The target was guanine nucleotide-binding protein alpha-13 subunit (gpa-13) from Caenorhabditis briggsae.

Target sequence: GCNSSSLNKLQVPEVRASRSNTPASQKSSDQSYSHIRLLLLGSAESGKTTVLEQVRLLYKQHFTESEYFHRRAFIYHNIFKCIKSLCRAMKMSDIGFADPINMGRSQSIIADEENHYGIFSKELAEKIKCIWADKSMQSLYARRSQFNLNDSAAYFLNNLDKINTLDYKPSDRDLIMAYVPTCGVQNVIFTASNQSFQLFDIGGQKIDRRKWATQYEGIDAIFFCLAISEYDQKMNEDMVTNRLDDALKLLETISEEPMFATTPIYLFLNEIDVFCEKLDVIPLSNYRKDFPGGDQDDALDFMENLAVAALGKRDKSLYRVYRCIAIDTQMMAELLSTVFKDIMKRKR

Starting nanobody, numbered sequentially along its chain: EVQLVESGGGVVQPGGSLRLSCAASGFFFKEFAMYWYRQAAGIERELIAAIRLHGTTNYVDSVKGRFTISRDNSENTMYLQMNSLRAEDTGLYYCARSPSGTYKTAWQLSPSEYQKWGQGTLVTVSS

Modelled complex:
Amino acid sequence: GCNSSSLNKLQVPEVRASRSNTPASQKSSDQSYSHIRLLLLGSAESGKTTVLEQVRLLYKQHFTESEYFHRRAFIYHNIFKCIKSLCRAMKMSDIGFADPINMGRSQSIIADEENHYGIFSKELAEKIKCIWADKSMQSLYARRSQFNLNDSAAYFLNNLDKINTLDYKPSDRDLIMAYVPTCGVQNVIFTASNQSFQLFDIGGQKIDRRKWATQYEGIDAIFFCLAISEYDQKMNEDMVTNRLDDALKLLETISEEPMFATTPIYLFLNEIDVFCEKLDVIPLSNYRKDFPGGDQDDALDFMENLAVAALGKRDKSLYRVYRCIAIDTQMMAELLSTVFKDIMKRKR
Amino acid sequence: EVQLVESGGGVVQPGGSLRLSCAASGFFFKEFAMYWYRQAAGIERELIAAIRLHGTTNYVDSVKGRFTISRDNSENTMYLQMNSLRAEDTGLYYCARSPSGTYKTAWQLSPSEYQKWGQGTLVTVSS
């Protein structure tokens, strides 16, 4: 998992420190010596980590063997956490397994407190497969949006036999679908359209405002990720605060921050596919009394307007709003290309 | 690679009907708004109909009531049913896919925003 003691001792690649190398930016226009500096914000489950991984994939950032091994470990961990969450959801929903033998398997999974960062034993793999194949479990999974489940769960669970081998090497798609917690500050330096960029991701499940205050000097643009599908979800930290409301308050705070008064915000309204599927079973009006009603297109428009309202009085020239599915690499390739071109146009 | 292939064009008399099809491949069709444009000789392409992800439609006034845009997400196909055709409907008809990240009608797109286009299908209404 994330090493919290490392967060406190990390020499974060300071946005301030890299500015010591930009006195030439106060002179003539030779931009070959500077990075365009991007700050990636959003909750841990907003899709911001997926956006970072898309940038790594699309702009040919190679993973070291250590990084590859680390991500593989989290794939096993994520599979186990997903099936455990599904088992807990079955228990809490008073739904019986179609095959009664799976009740015992489920109780064994719920009781298992190990993190499972490696290949599963044959016994554990069999339990996971049998539980996942159960028709009642499949029916529960169809309603996954109600249970705060990882969007990638079916992807990995359907491929368990391939994944649970000694020679398994994650594909590019596996890397995009996997949740890997961000420890400390990560940055990615890459080139798009002959311009060098540096993208900063400040890690952790909860944004520590004291740390991000030191990180956002000298930022040329902000990427803000918002998972619109979370309108019915509560914060894990207190189980009271609505996740969407908390994310909108963060966006409002960022938009009003004097340090970012002239910094453009690129807002990514993520998980539009999950959002539209969720609307079929969990009406938006149950959580947003200001929603006037309508179909999925009306609901998407409402969510965009809600996010724009959170930007407050920010000049329209200082933000862009995009609806996306961060795990869709082709969509993100086109979207990011558009975004980087817009950013470069501003710097001229 | 994104491909859009129009079909169903032809020659028809005034008052007749045609149904155009746009077969889409290389992308997740249901995630994009889709558009029909037409281009008469000597005129810039004009947007005539748009359909959003979940079926919301918009039309230019000159075709409203006569043309119906629809989509079949299971077949990755968009359609344009054209009734009560007039000589001024003669032209090359293109389907287009919205840029990534937008699901609004193409009327809100700037001229510089990239769209994916088909090759077009010719409709001739001879009087």

All structures and outcomes came from comparing computer-predicted complexes, and none was measured.

The first mutant carried S100F in CDR3 and ranked far lower than the starting design. The binder's Ser100 had nestled against target Met331, Glu334 and Leu335, hydrogen bonding to Glu334 and the Met331 backbone. With phenylalanine, the nanobody could not be placed reliably. The ring cannot make those bonds and was probably too large to sit so close to the helix. The starting design remained the incumbent.

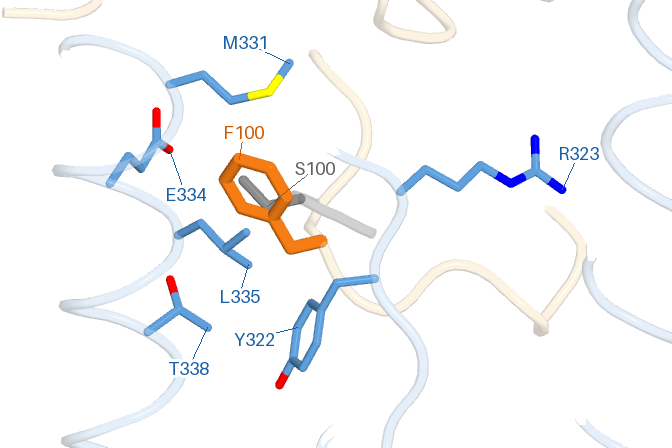
S100F near target Met331, Glu334 and Leu335, with the old side chain superimposed in gray, the new one in orange and target residues in blue. The close-ups each come from a single predicted structure, whose polar contacts are dashed; some don't hold up in repeat predictions, and the text doesn't count them.

Pairing F32W in CDR1 with R52Y in CDR2 was predicted to diminish binding sharply. In the incumbent, Phe32 touched target Met331, while Arg52 lay against target Asp297 and formed a salt bridge with Asp301. The mutant gave no trustworthy complex and was dropped. Either the bulkier ring or the lost charge could have been responsible.

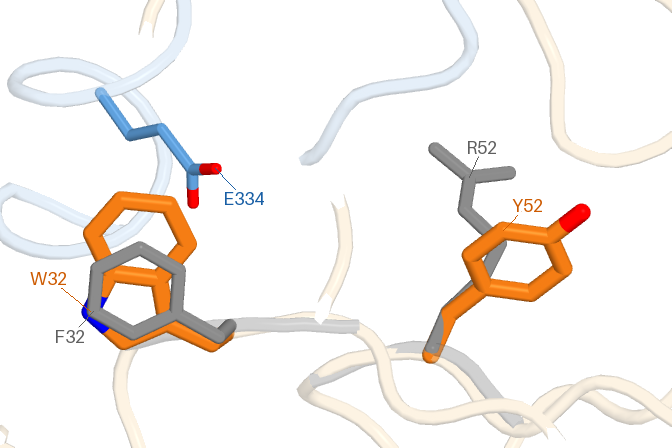
R52Y and F32W, with the earlier binder overlaid and target Glu334 drawn.

Two CDR1 swaps, G26N and F32M, were together predicted to be strongly deleterious. The binder's Gly26 had made a backbone hydrogen bond to target Gln330, next to the contact between Phe32 and target Met331. The mutant's placement was uncertain. Losing glycine's flexibility or the aromatic ring may have mattered, and neither swap was kept.

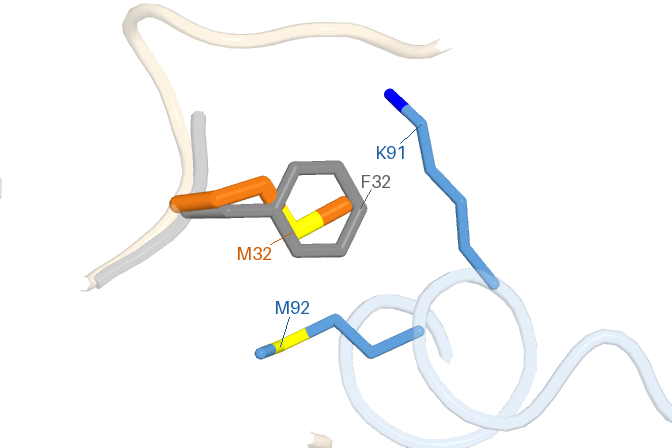
F32M, with the earlier binder overlaid and target Lys91 and Met92 drawn.

With F28R and F32Y, also in CDR1, predicted binding was greatly improved. The binder's Phe28 had rested against target Asp328, whereas Arg28 formed salt bridges with Asp151, Asp273 and Asp328, matching a positive charge to an acidic patch. Tyr32 preserved the contact with target Met331, and the binder's Tyr103 lost touch with target Ile272. Because the swaps arrived together, neither could take sole credit. This mutant became the incumbent.

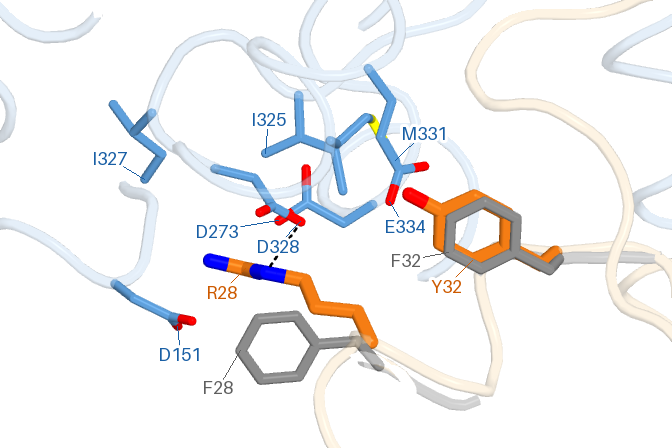
F28R and F32Y among target Asp151, Asp273, Asp328 and Met331.

H54S in CDR2 was predicted to be neutral. The binder's histidine had lain across target Cys276, Gln296 and Asp297. Serine instead hydrogen bonded to Asp295 and Asp297 and retained the backbone bond to Asp297. With contacts also gained and lost elsewhere, new polar bonds apparently balanced the missing ring surface. His54 stayed.

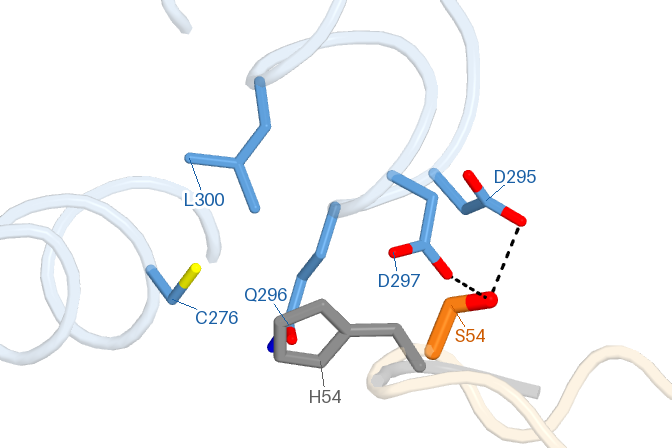
H54S beside target Cys276, Asp295, Gln296 and Asp297.

The CDR3 mutant Y103Q was expected to be a much weaker binder. Tyrosine had only grazed target Arg323, and glutamine made fuller contact with it, but the whole nanobody shifted. Although the binder's Arg28 gained a hydrogen bond to target Gln330, it lost its bridge to Asp273, and Glu31 and Tyr32 parted from target Ile325 and Met331. The local gain seemed to come at CDR1's expense, and the incumbent held.

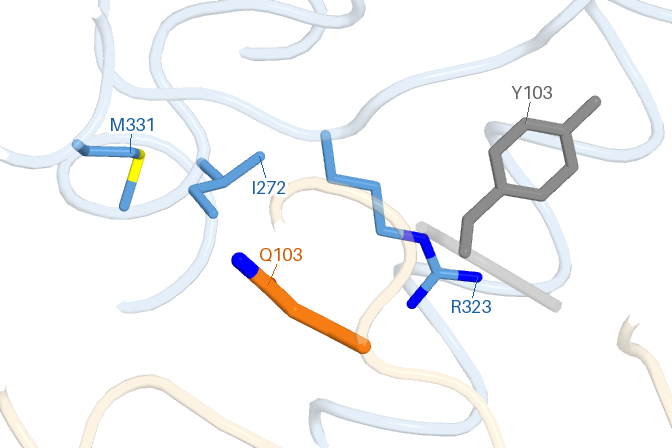
Y103Q, with the earlier binder overlaid, near target Ile272, Arg323 and Met331.

After T56Y in CDR2, predicted binding was severely reduced. The binder's Thr56 had hydrogen bonded to target Asp297 through both backbone and side chain. No dependable arrangement emerged with tyrosine, whose hydroxyl probably lay too far from the backbone to stand in for threonine's. The swap was discarded.

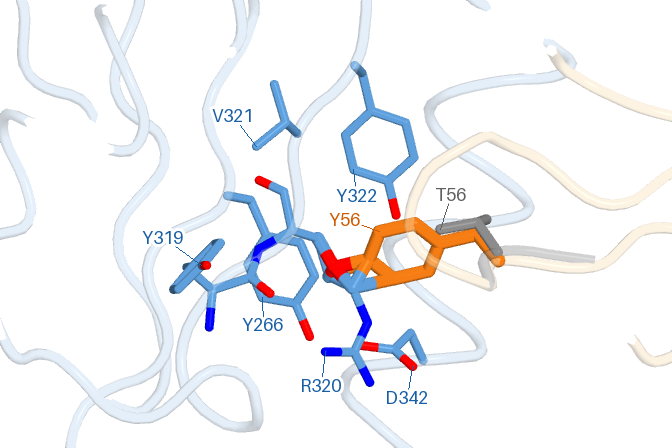
T56Y, with the earlier binder overlaid and target Tyr319, Arg320, Val321 and Tyr322 drawn.

Y103T was predicted to boost binding substantially. Where the binder's tyrosine had skimmed target Arg323, threonine hydrogen bonded to Glu304 and fitted against Glu304, Val321, Tyr322 and Arg323. The framework's Val2 also reached target Gln330. A short, branched side chain with a hydroxyl seemed to suit this target strand better than the longer tyrosine or glutamine. The mutant took over as incumbent.

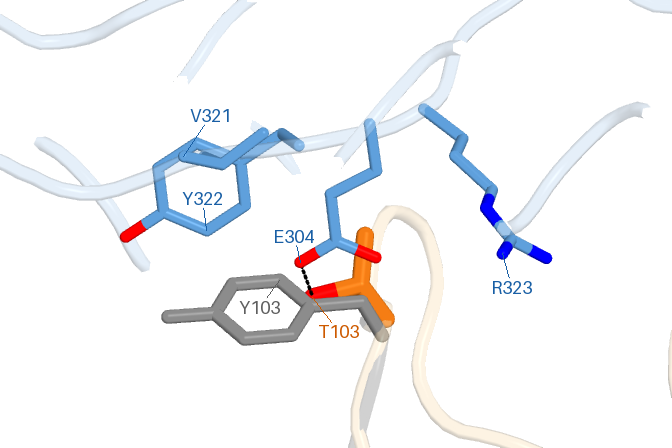
Y103T alongside target Glu304, Val321, Tyr322 and Arg323.

The single swap R52N ranked far lower than this incumbent and was set aside. It removed the arginine that touched target Asp297 and paired with Asp301, leaving the binding mode unresolved. Asparagine is shorter and uncharged, like the earlier tyrosine unable to form a salt bridge, so this acidic helix probably called for a long, positive side chain.

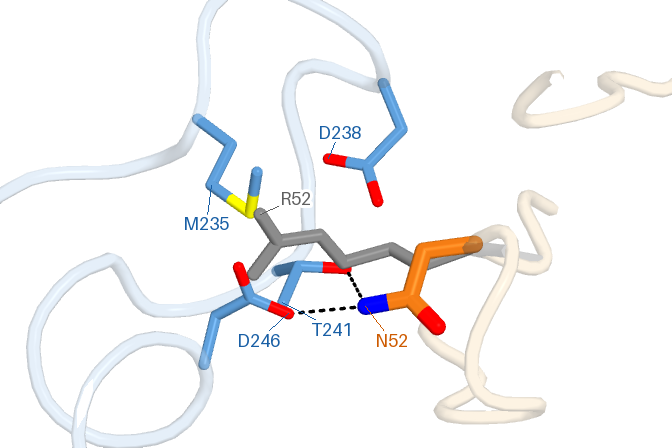
R52N, with the earlier binder overlaid and target Met235, Asp238, Thr241 and Asp246 drawn.

E31L in CDR1 left predicted binding essentially unchanged. Leucine touched target Asp273 and Ile325, as glutamate had. The binder's Leu53 and His54 gained contacts around target Asp295 to Asp297, but Arg28 lost target Asp328 and Val2 lost target Gln330. These changes may have cancelled out, and the swap was not adopted.

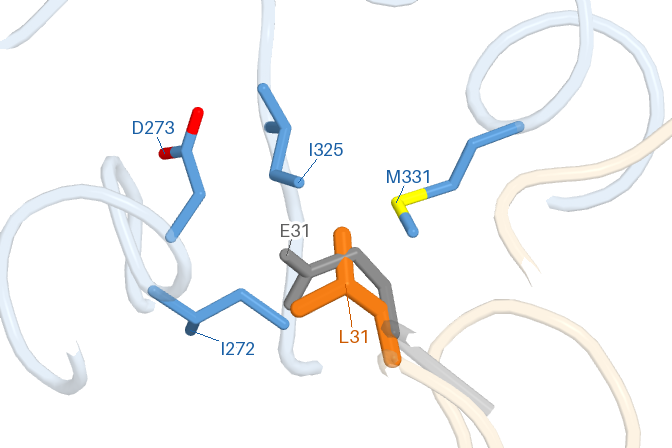
E31L near target Ile272, Asp273, Ile325 and Met331.

At the same position, E31V was predicted to be slightly beneficial. Valine also touched target Asp273 and Ile325, and the binder's Leu53 again gained a backbone hydrogen bond to target Asp297, this time with nothing lost. Like leucine, valine removed a negative charge beside an aspartate, but its smaller size may have disturbed its neighbours less. It was carried forward into the incumbent.

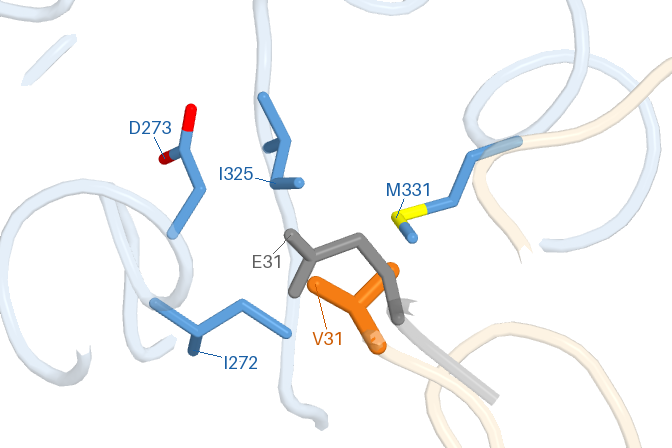
E31V near target Ile272, Asp273, Ile325 and Met331.

R97H in CDR3 ranked about level with the incumbent. The arginine's salt bridge to target Glu334 gave way to a marginal histidine contact. Meanwhile, the binder's Arg52 gained a bridge to target Asp297, so the original bridge was perhaps either dispensable or compensated. Arg97 was retained.

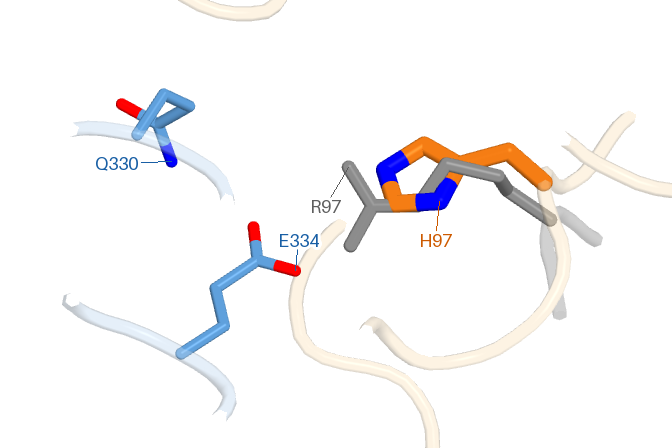
R97H beside target Gln330 and Glu334.

The charge reversal R28D was predicted to be neutral. Salt bridges to target Asp151 and Asp328 vanished, the new aspartate sat near the like-charged Asp328, and the binder's Lys30 lost its bridge to target Glu277. Arg52 and Thr56 gained hydrogen bonds to target Asp297, but the contacts did not readily explain such tolerance. The result suggested that the earlier gain from F28R and F32Y owed more to adding Tyr32 or removing Phe28 than to arginine's charge. The incumbent kept Arg28.

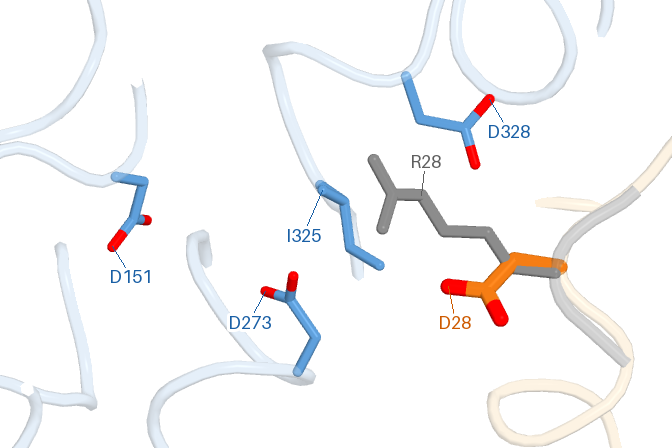
R28D among target Asp151, Asp273, Ile325 and Asp328.

Combining L53Y in CDR2 with R97N in CDR3 was expected to give a far weaker binder. Leu53 had made a backbone hydrogen bond to target Asp297, and Arg97 had paired with target Glu334. The mutant had no convincing docked position and was rejected. Since histidine was tolerated at position 97, crowding by Tyr53 was a plausible cause, although asparagine could also have contributed.

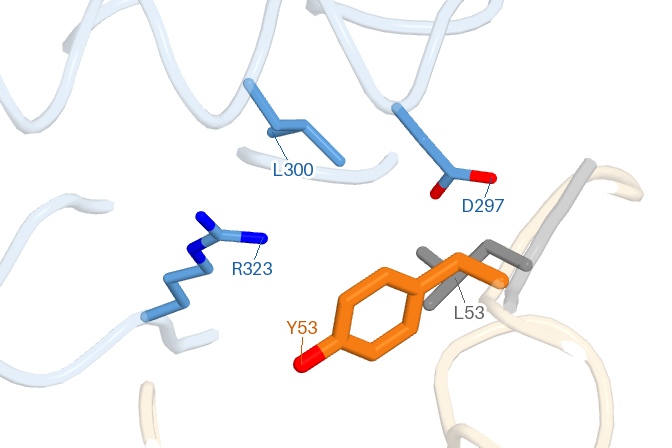
L53Y, with the earlier binder overlaid, near target Asp297, Leu300 and Arg323.

The best design overall combined F28R, E31V, F32Y and Y103T. It ranked far higher than the start, with a confidently predicted interface.

Final sequence: EVQLVESGGGVVQPGGSLRLSCAASGFRFKVYAMYWYRQAAGIERELIAAIRLHGTTNYVDSVKGRFTISRDNSENTMYLQMNSLRAEDTGLYYCARSPSGTTKTAWQLSPSEYQKWGQGTLVTVSS

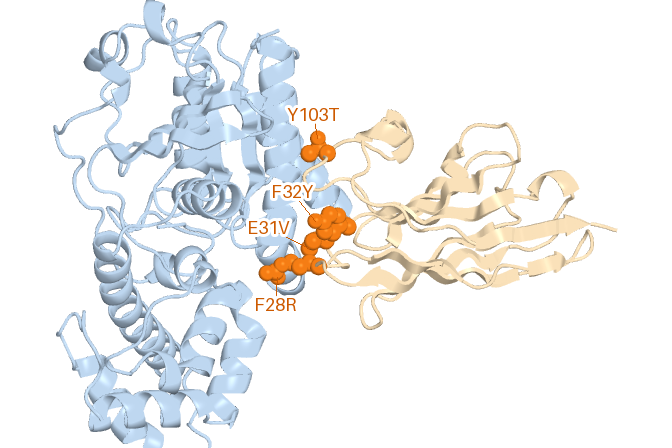
The whole final complex, with the target in pale blue, the binder in pale orange and side chains that differ from the start as orange spheres.

For this target, the predictions favored compact residues in the binder's CDR3: a small hydrogen-bonding serine at 100 against target Met331 and Glu334, and threonine at 103 against the strand from Val321 to Arg323. In CDR2, they favored a long, positive arginine at 52 facing target Asp297 and Asp301, and threonine over tyrosine at 56. In CDR1, the highest-ranked designs placed tyrosine at 32 on target Met331, and a small hydrophobic valine at 31 offered a slight edge.

Binder positions 28, 54 and 97 each tolerated a quite different side chain, so not every modelled salt bridge was essential. The predictions argued against a bulky ring at 100 or 56, glutamine or tyrosine at 103, and loss of the arginine at 52. Tryptophan or methionine at 32 and tyrosine at 53 also merited caution, though they appeared only in double mutants.